Reading a binding site: a nanobody against an AMED_5909 family protein

A tryptophan is the landmark of this site: it lies on a helix of the target, flanked by arginines and glutamates, with a tyrosine beside it. The target is an AMED_5909 family protein from Pseudonocardiaceae, and the binder is a nanobody. Every structure and every binding effect described here comes from computation; nothing was measured at the bench.

The target chain: MDERRPAAVWQDVQACQTLMQVHEALARLRPPKGADAARWVTYRRRSAAAYEQIADIDRGHHHEALYWAQRERTQANEIARHGVPKPGGSGAGQS
The starting nanobody: EVQLVESGGGLVQAGGSLRLSCAASGFTISNATVYWYRQAPGKEREWVAAIITEELIFYADSVKGRFTISRDNSKNTVYLQMNSLKPEDTAVYYCNVRREPDFFDFEFYWGQGTQVTVSS

This is the structural model for those sequences.
Amino acid sequence: MDERRPAAVWQDVQACQTLMQVHEALARLRPPKGADAARWVTYRRRSAAAYEQIADIDRGHHHEALYWAQRERTQANEIARHGVPKPGGSGAGQS
Amino acid sequence: EVQLVESGGGLVQAGGSLRLSCAASGFTISNATVYWYRQAPGKEREWVAAIITEELIFYADSVKGRFTISRDNSKNTVYLQMNSLKPEDTAVYYCNVRREPDFFDFEFYWGQGTQVTVSS
């Protein structure tokens, strides 16, 4: 399973043309459940940058993409301050 | 098991109205992000509307003022009210759900689609 993660690379996110493609690419790049806080913070911050980028490419989703960018930044800041939630205990936000 | 079932499509004259439904089973739609997409023959799938919360709703420019997305949590269903329909609205309409059941997981579900045909 972990041997397959290098095949899903952040370069795939830079090639996205739509918000939906970004959502799907980020899902494939999600850290494994055992990953530490630093890895999750990096993932969330890179995800925020991806949403900011797609906001100017997929212009019909401009405002929605910026919402997701801010949400990812907020989640990254929460992890940086409070660490990774226990498995099964998070998800109170949007989802 | 998770299912999304779209309904409410059909044939309608230009200027008419339809209401599409996306009924969810196997999960609670109230905390999910729900999208409507459409795809006309030979064209790429096109985003139509999104509901993240009751206060956070987005529309494609081509449908603003004509389409309204809404959610009825008691029926576990999202709706797309389509007014002032035009022939260019002809497409198969799909709902898509994005949810985070917990911090670690994302889930994406697509419905089967419902055909909307607007005659001139």

Residues are numbered sequentially along each chain. The landmark is the target's Trp68. In the starting model, the binder's Thr33 and Ile52 pack against it from the first two loops (CDR1 and CDR2), and Arg98 does so from the third, CDR3. The rest of CDR3 reaches across a basic patch of target residues Arg30, Lys33, Arg44 and Arg71. Each trial applies its swaps to the parent, the best design so far.

1. What happens with Tyr35Phe + Thr53Asn? In CDR1, Tyr35 packs on target residues Met20, His23 and Glu64 and hydrogen-bonds to the last two; Thr53, in CDR2, has no steady target contact. Predicted affinity is far lower, and the parent stays. The model settles on no reliable pose, so there are no new contacts to read. Phenylalanine lacks tyrosine's polar hydroxyl, which may matter here, though the second swap clouds the case.

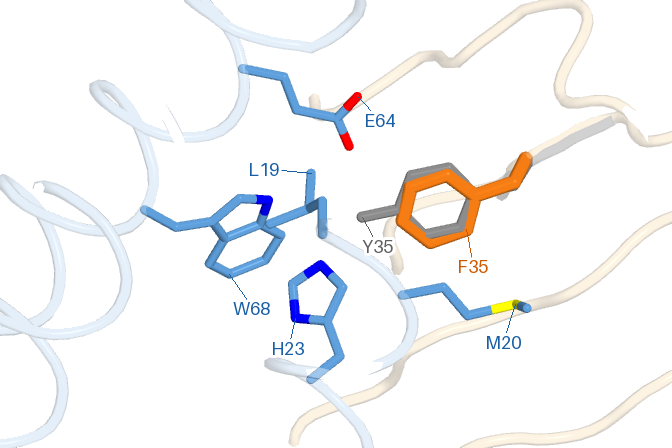
Close-up of Tyr35Phe with target residues Met20, His23, Glu64 and Trp68, the old side chain in gray, the new one in orange and the target in blue. Here and below, any dashes link polar atoms that lie close in one sampled model; a bond that most other predictions lack is treated as absent in the text.

2. How does the CDR3 pair Phe103Leu + Asp105Phe fare? Phe103 packs on the target's Trp40, Ile79, Val84 and Pro85, and its backbone hydrogen-bonds to Arg44; Asp105 forms a salt bridge with Lys33. Predicted affinity is essentially unchanged, so the parent is kept. Leu103 retains only the backbone bond, and Phe105 just grazes Arg30. Arg98 also leaves His23. These contacts thin out without a matching penalty, and the model doesn't show why.

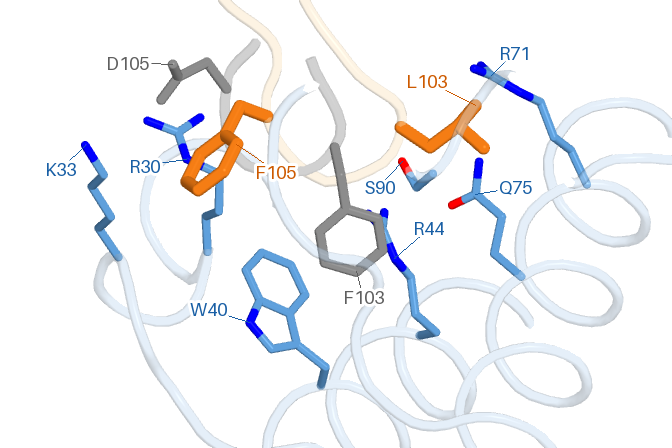
Close-up of Phe103Leu + Asp105Phe with target residues Arg30, Lys33, Trp40 and Arg44.

3. Can the site take Phe58Asp + Phe106Pro? Phe58, in CDR2, packs on the target's His63 and Glu64, while Phe106, in CDR3, packs on Ala27 and Arg30. The pair is computed to be strongly unfavorable, and the parent stands. No dependable pose emerges. An acid at position 58 would sit near the acidic Glu64, a plausible source of trouble, but the proline could be equally to blame.

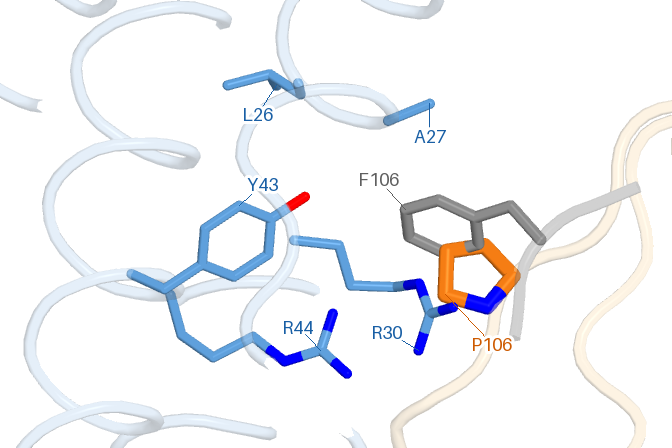
Close-up of Phe106Pro with target residues Ala27, Arg30, Tyr43 and Arg44.

4. What do Pro101Phe + Phe104Leu do? Pro101 makes no steady target contact. Phe104 packs on the target's Lys33, Trp40, Val84, Lys86 and Pro87, with a backbone hydrogen bond to Arg30. Predicted affinity is lower; the parent remains. Leu104 only skims Arg30, Arg44 and Glu72, and Asp105 loses its salt bridge with Lys33. Leucine is smaller and not aromatic, so it probably fills this pocket less well.

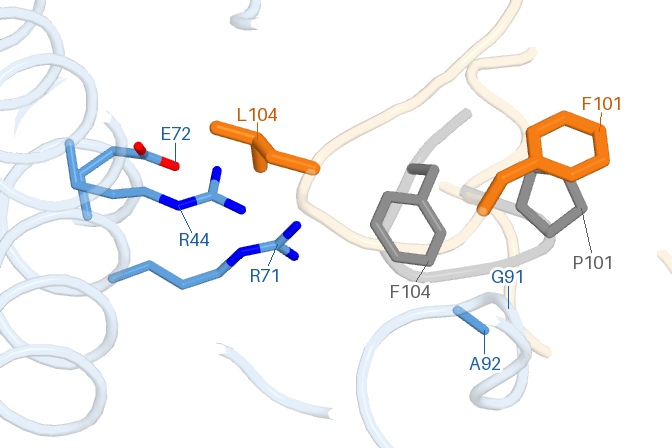
Close-up of Phe104Leu + Pro101Phe, the old binder laid onto the new pose, with target residues Arg44, Arg71, Glu72 and Gly91.

5. And Phe58Tyr + Phe104Ser? The parent's Phe58 lies on target residues His63 and Glu64, and Phe104 has the broad contacts just described. The result is computed to be unfavorable, and the parent is retained. Tyr58 keeps Glu64 but not His63, while Ser104 has only faint contact with Arg30, Lys33 and Trp40. A small polar serine likely cannot replace the greasy surface of phenylalanine.

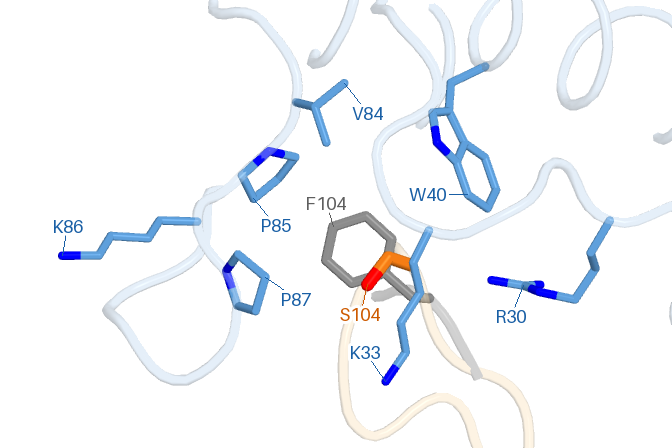
Close-up of Phe104Ser with target residues Arg30, Lys33, Trp40, Val84, Lys86 and Pro87.

6. What if Thr33Tyr is paired with Phe103Leu? Thr33 packs on the target's Trp68; Phe103 covers Trp40, Ile79, Val84 and Pro85 and bonds to Arg44 through its backbone. Predicted affinity drops steeply, leaving the parent in place. The modelled pose is unreliable. Since Phe103Leu came through trial 2 without a loss, suspicion falls on the much larger Tyr33, but the pair does not prove it.

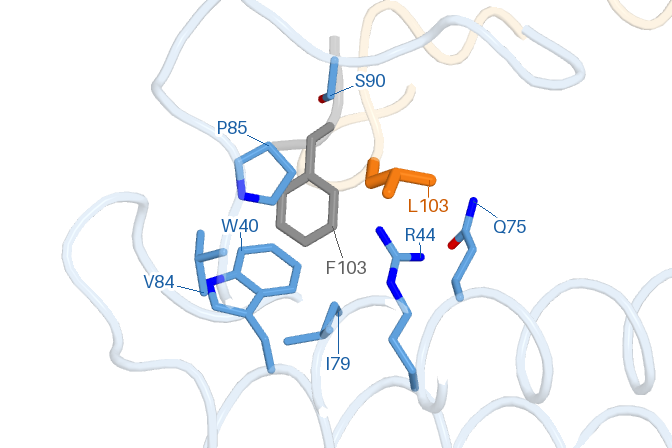
Close-up of Phe103Leu, the variant laid onto the earlier pose, with target residues Trp40, Arg44, Ile79, Val84 and Pro85.

7. How does the binder respond to Tyr35Arg + Glu100Leu? Tyr35 packs on and hydrogen-bonds to the target's His23 and Glu64, and also packs on Met20. Glu100 forms a salt bridge with Arg71, though it lies near the like-charged Glu72. This is computed to be highly unfavorable; the parent holds. With no trustworthy pose, contacts cannot be compared. Removing the negative charge that faces Arg71 is one likely cost.

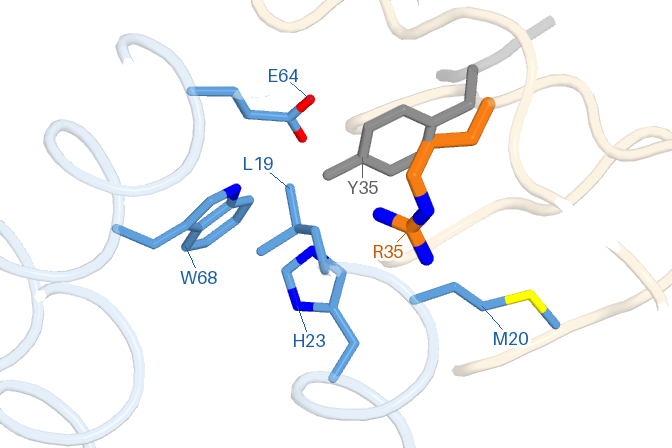
Close-up of Tyr35Arg with target residues Met20, His23, Glu64 and Trp68.

8. Where does Ala32Ile + Phe108Ser lead? Ala32 has no steady target contact, and Phe108 packs on the target's His23 and Ala27. Predicted affinity is lower, and the parent carries on. Ser108 makes no steady contact and the whole pose shifts: Glu100 gains salt bridges with Arg30 and Arg44, but Arg98 leaves Trp68 and the backbone bonds from Phe103 to Arg44 and Phe104 to Arg30 disappear. Serine probably gives up useful hydrophobic contact.

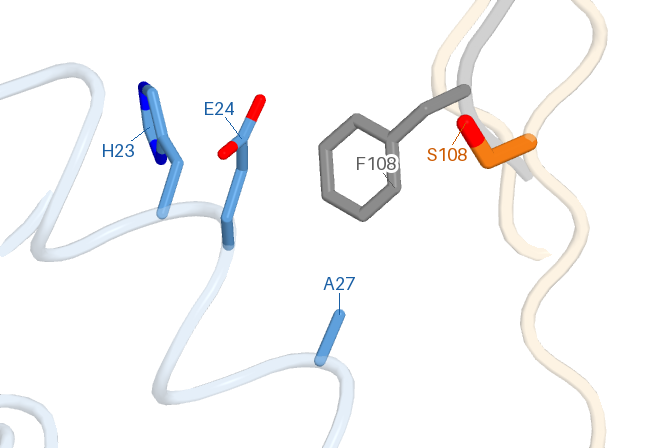
Close-up of Phe108Ser with target residues His23, Glu24 and Ala27.

9. Does Phe104Leu + Phe106Lys suit the basic patch? Phe104 packs on target residues from Lys33 to Pro87 and bonds to Arg30 through its backbone; Phe106 packs on Ala27 and Arg30. Far lower affinity is predicted, so the parent is unchanged. The model finds no convincing pose. Lysine brings a positive charge towards Arg30, where repulsion is likely, while Leu104 already accompanied a loss in trial 4.

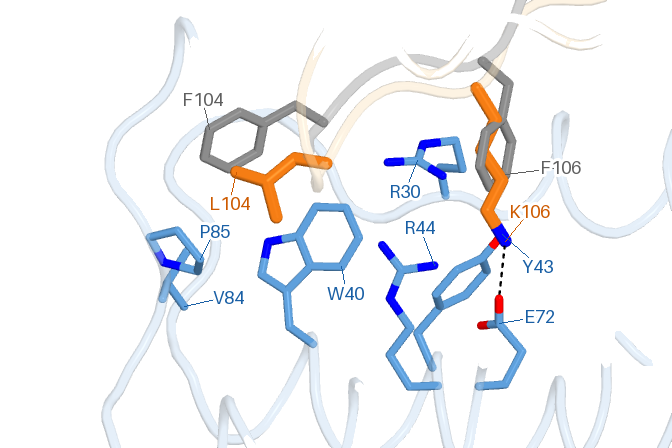
Close-up of Phe104Leu + Phe106Lys with target residues Arg30, Trp40, Arg44, Glu72, Val84 and Pro85.

10. What follows from Glu100Leu + Phe103Leu? In the parent, Glu100 pairs with the target's Arg71, and Phe103 packs around Trp40 and Pro85. The combination is computed to be severely unfavorable and is not carried forward. Again no pose can be relied on. Phe103Leu was tolerated beside Asp105Phe, so the lost acid at position 100 is the likelier problem, though this is still an inference.

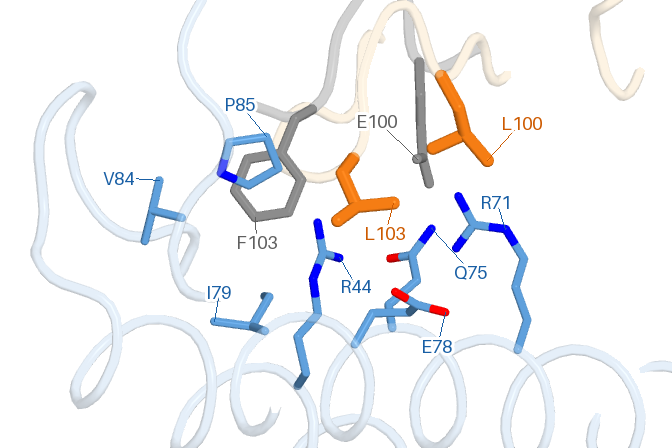
Close-up of Phe103Leu + Glu100Leu with target residues Arg44, Arg71, Ile79, Val84 and Pro85.

11. Is Arg99Ile + Phe103Leu any different? Arg99 has no steady target contact; Phe103 has the packing and backbone bond already described. Predicted affinity barely moves, and the parent stays. Leu103 keeps its backbone bond to the target's Arg44 and its packing on Pro85, but Arg98 leaves His23 and Phe104 loses its backbone bond to Arg30. Leucine is still hydrophobic, which may be enough at this spot.

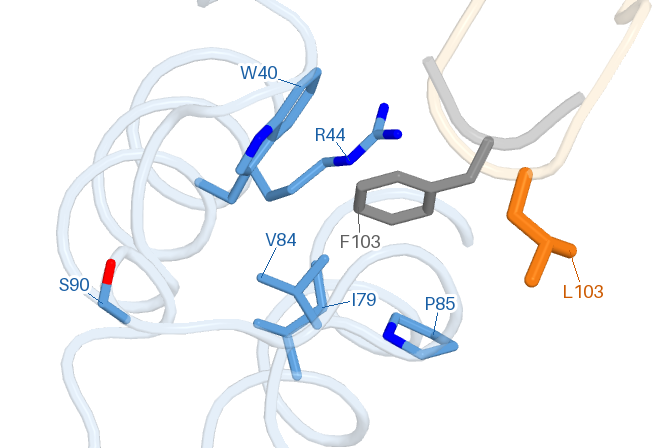
Close-up of Phe103Leu with target residues Trp40, Arg44, Ile79, Val84 and Pro85.

12. What does Arg98Phe + Phe108Ile change? Arg98 packs on the target's His23 and Trp68 and hydrogen-bonds to His23, but lies close to the like-charged Arg71. Phe108 packs on His23 and Ala27. Predicted affinity is higher, and this design becomes the parent. Phe98 still packs on His23 and Trp68, Ile108 moves to Glu24, and Glu100 adds a salt bridge with Arg30. Relief from the clash of charges with Arg71 probably helps; the share due to Ile108 is unknown.

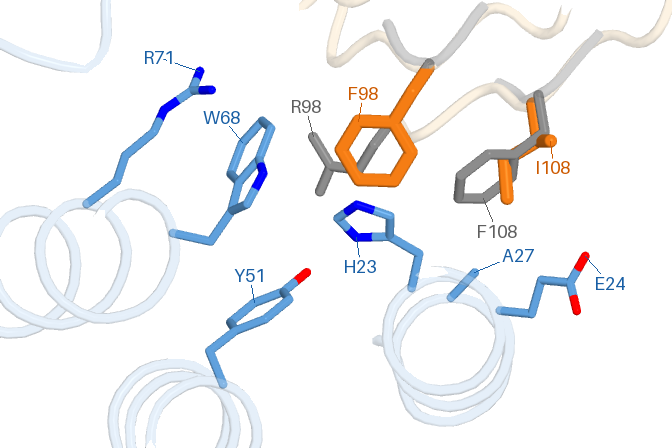
Close-up of Arg98Phe + Phe108Ile with target residues His23, Glu24, Ala27, Trp68 and Arg71.

13. How does this new parent take Tyr35Asn + Asp105Thr? Tyr35 packs on the target's Met20, His23 and Glu64, with hydrogen bonds to the latter two; Asp105 now only brushes Arg30 and Lys33. The pair is computed to be favorable and becomes the parent. Asn35 merely touches Met20 and Glu64, and Thr105 is as lightly placed as Asp105 was. Phe98 gains Met20, yet Glu100 loses its salt bridge with Arg30. The contacts don't account for the gain.

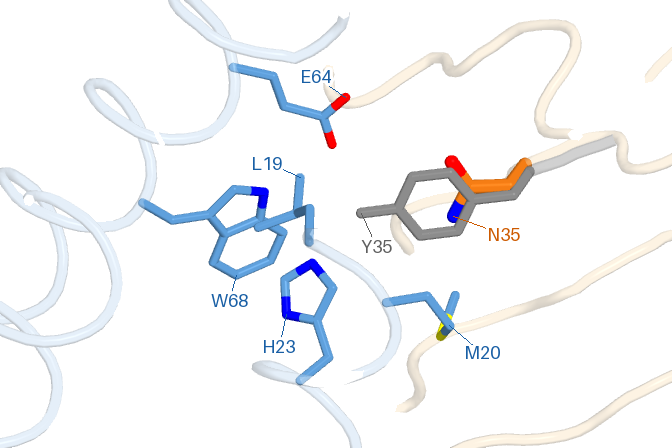
Close-up of Tyr35Asn with target residues Met20, His23, Glu64 and Trp68.

14. What comes of Thr33Phe + Thr105Tyr? Thr33 packs on the target's Trp68, and Thr105 lightly touches Arg30 and Lys33. Predicted affinity is much lower, and the parent is kept. Phe33 actually gains contacts, packing on Tyr67, Trp68 and Arg71, and Tyr105 touches what Thr105 did. But Ile52 loses Trp68, perhaps because the larger ring crowds it out.

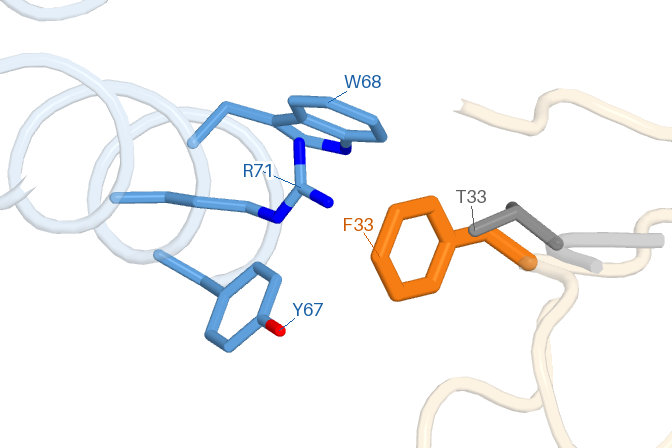
Close-up of Thr33Phe with target residues Tyr67, Trp68 and Arg71.

15. Would Phe103Tyr + Phe106Met serve better or worse? Phe103 packs on the target's Trp40, Ile79, Val84 and Pro85, with backbone bonds to Arg30 and Arg44; Phe106 packs on Arg30 and Trp68. Predicted affinity is lower, so the parent remains. Tyr103 keeps every contact and adds Gly91, Met106 exchanges Trp68 for Ala27, and Glu100 gains salt bridges with Arg30 and Arg44. Phe98 does lose Met20, but on balance the contacts leave the drop unexplained.

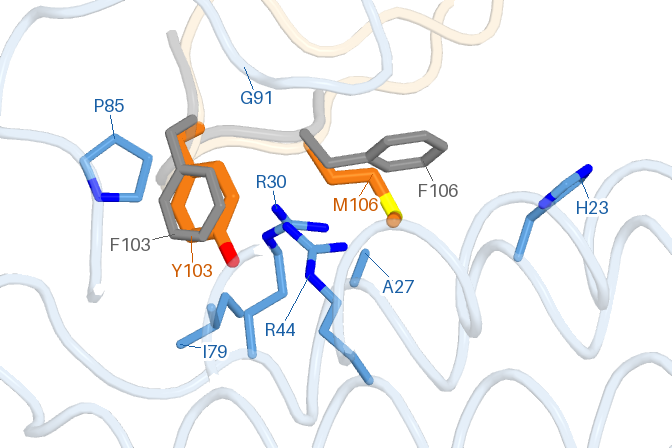
Close-up of Phe103Tyr + Phe106Met with target residues His23, Ala27, Arg30, Arg44, Ile79, Pro85 and Gly91.

16. What is the effect of Asn31His + Phe58Thr? Asn31 has no steady target contact, while Phe58 packs on the target's His63 and Glu64. The pair is computed to be very unfavorable and is dropped. His31 finds Ser95, but Thr58 keeps only His63, and both Thr33 and Ile52 come away from Trp68. Threonine offers less hydrophobic surface than phenylalanine, a likely part of the loss.

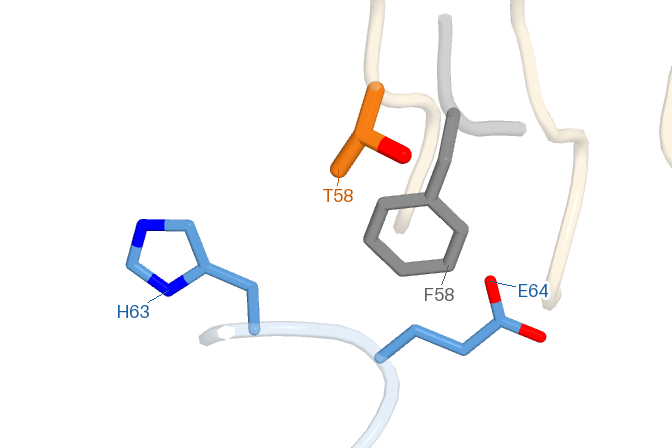
Close-up of Phe58Thr with target residues His63 and Glu64.

17. Can Thr33Ile + Phe58Ser hold the same ground? Thr33 sits on the target's Trp68 and Phe58 on His63 and Glu64. Lower affinity is predicted, and the parent persists. Ile33 spreads over Glu64, Tyr67 and Trp68, and Asn35 gains hydrogen bonds to His61 and Glu64. Against that, Ser58 barely meets Gly60 and His63, Ile52 leaves Trp68 and Leu56 leaves Tyr67. Serine's small size probably weakens the CDR2 side.

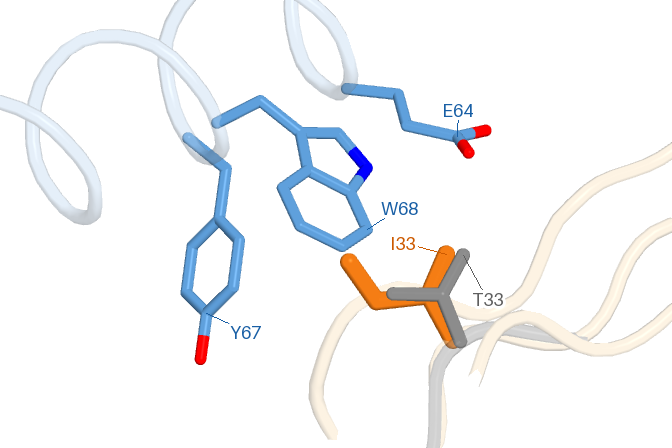
Close-up of Thr33Ile, the old binder laid onto the new pose, with target residues Glu64, Tyr67 and Trp68.

18. What does Asn35Tyr + Phe106Val bring? Asn35 only grazes the target's Met20 and Glu64, and Phe106 packs on Arg30 and Trp68. Predicted affinity is higher, and this becomes the parent. Tyr35 again packs on Met20, His23 and Glu64 and hydrogen-bonds to the last two. Val106 packs on Ala27 and Arg30, and Glu100 gains salt bridges with Arg30 and Arg44. Tyrosine's mix of ring and hydroxyl suits this mixed surface, though Val106 may contribute as well.

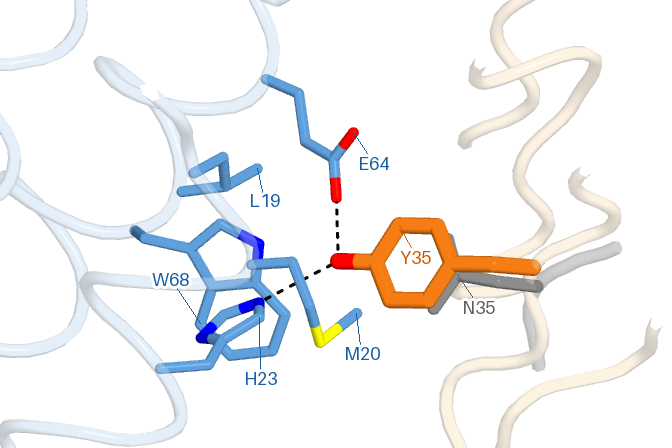
Close-up of Asn35Tyr with target residues Met20, His23, Glu64 and Trp68.

19. Finally, do Asn31Thr + Val34Met matter? Neither Asn31 nor Val34 has a steady target contact. Predicted affinity stays about the same, so the parent is not replaced. Thr31 and Met34 make no steady contact either, which fits the flat result.

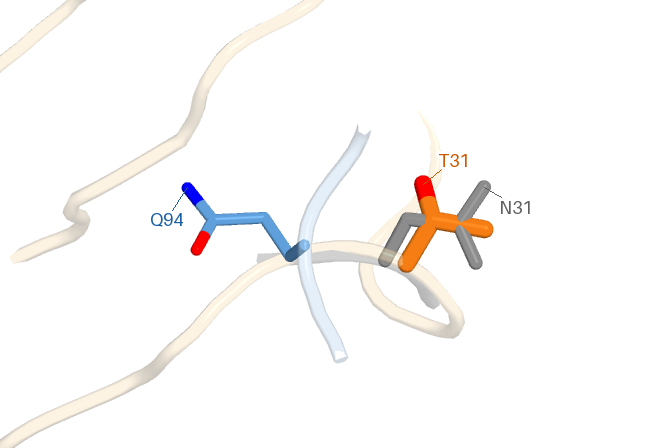
Close-up of Asn31Thr with target residue Gln94.

The best design overall is therefore the one from trial 18. It differs from the start by Arg98Phe, Asp105Thr, Phe106Val and Phe108Ile, and its predicted affinity is far higher.

The final nanobody: EVQLVESGGGLVQAGGSLRLSCAASGFTISNATVYWYRQAPGKEREWVAAIITEELIFYADSVKGRFTISRDNSKNTVYLQMNSLKPEDTAVYYCNVFREPDFFTVEIYWGQGTQVTVSS

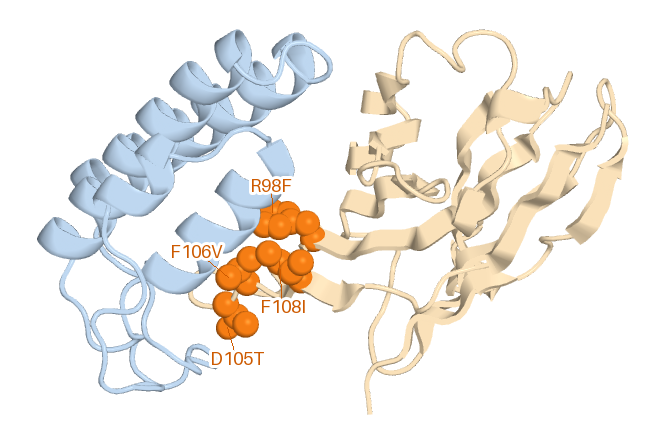
The whole final complex, with the target in pale blue, the binder in pale orange and the side chains that differ from the start as orange spheres.

What does this target want from a binder? Around Trp68, the predictions favor a small Thr33 beside Ile52: tyrosine, phenylalanine and isoleucine at position 33 all accompany losses, each alongside another swap. They favor an aromatic Phe98 over arginine near the target's Arg71, although that swap arrived together with Ile108. At position 35, tyrosine fits best with Met20, His23 and Glu64; asparagine is tolerated in one context, while phenylalanine and arginine appear only in failing pairs.

Facing the arginines, position 100 calls for an acid. In the final model Glu100 forms salt bridges with Arg30, Arg44 and Arg71, and both pairs containing Leu100 fall far behind. Phe104 should stay large and aromatic against Lys33, Trp40, Val84 and Pro87, as leucine and serine there both come with losses. Phe58 is also best kept, since aspartate, tyrosine, threonine and serine all coincide with lower predictions. Position 103 is more forgiving: leucine is twice neutral.

At position 106, valine appears in the best design, whereas proline, lysine and methionine accompany losses. Position 108 seems to want a hydrophobic side chain rather than serine, and position 105 does not need its original acid. The things to avoid, then, are added positive charge beside the basic patch, small polar residues where phenylalanine packs, and extra bulk at position 33. Most of these swaps were tried in pairs, so each lesson is a prediction still to be tested alone.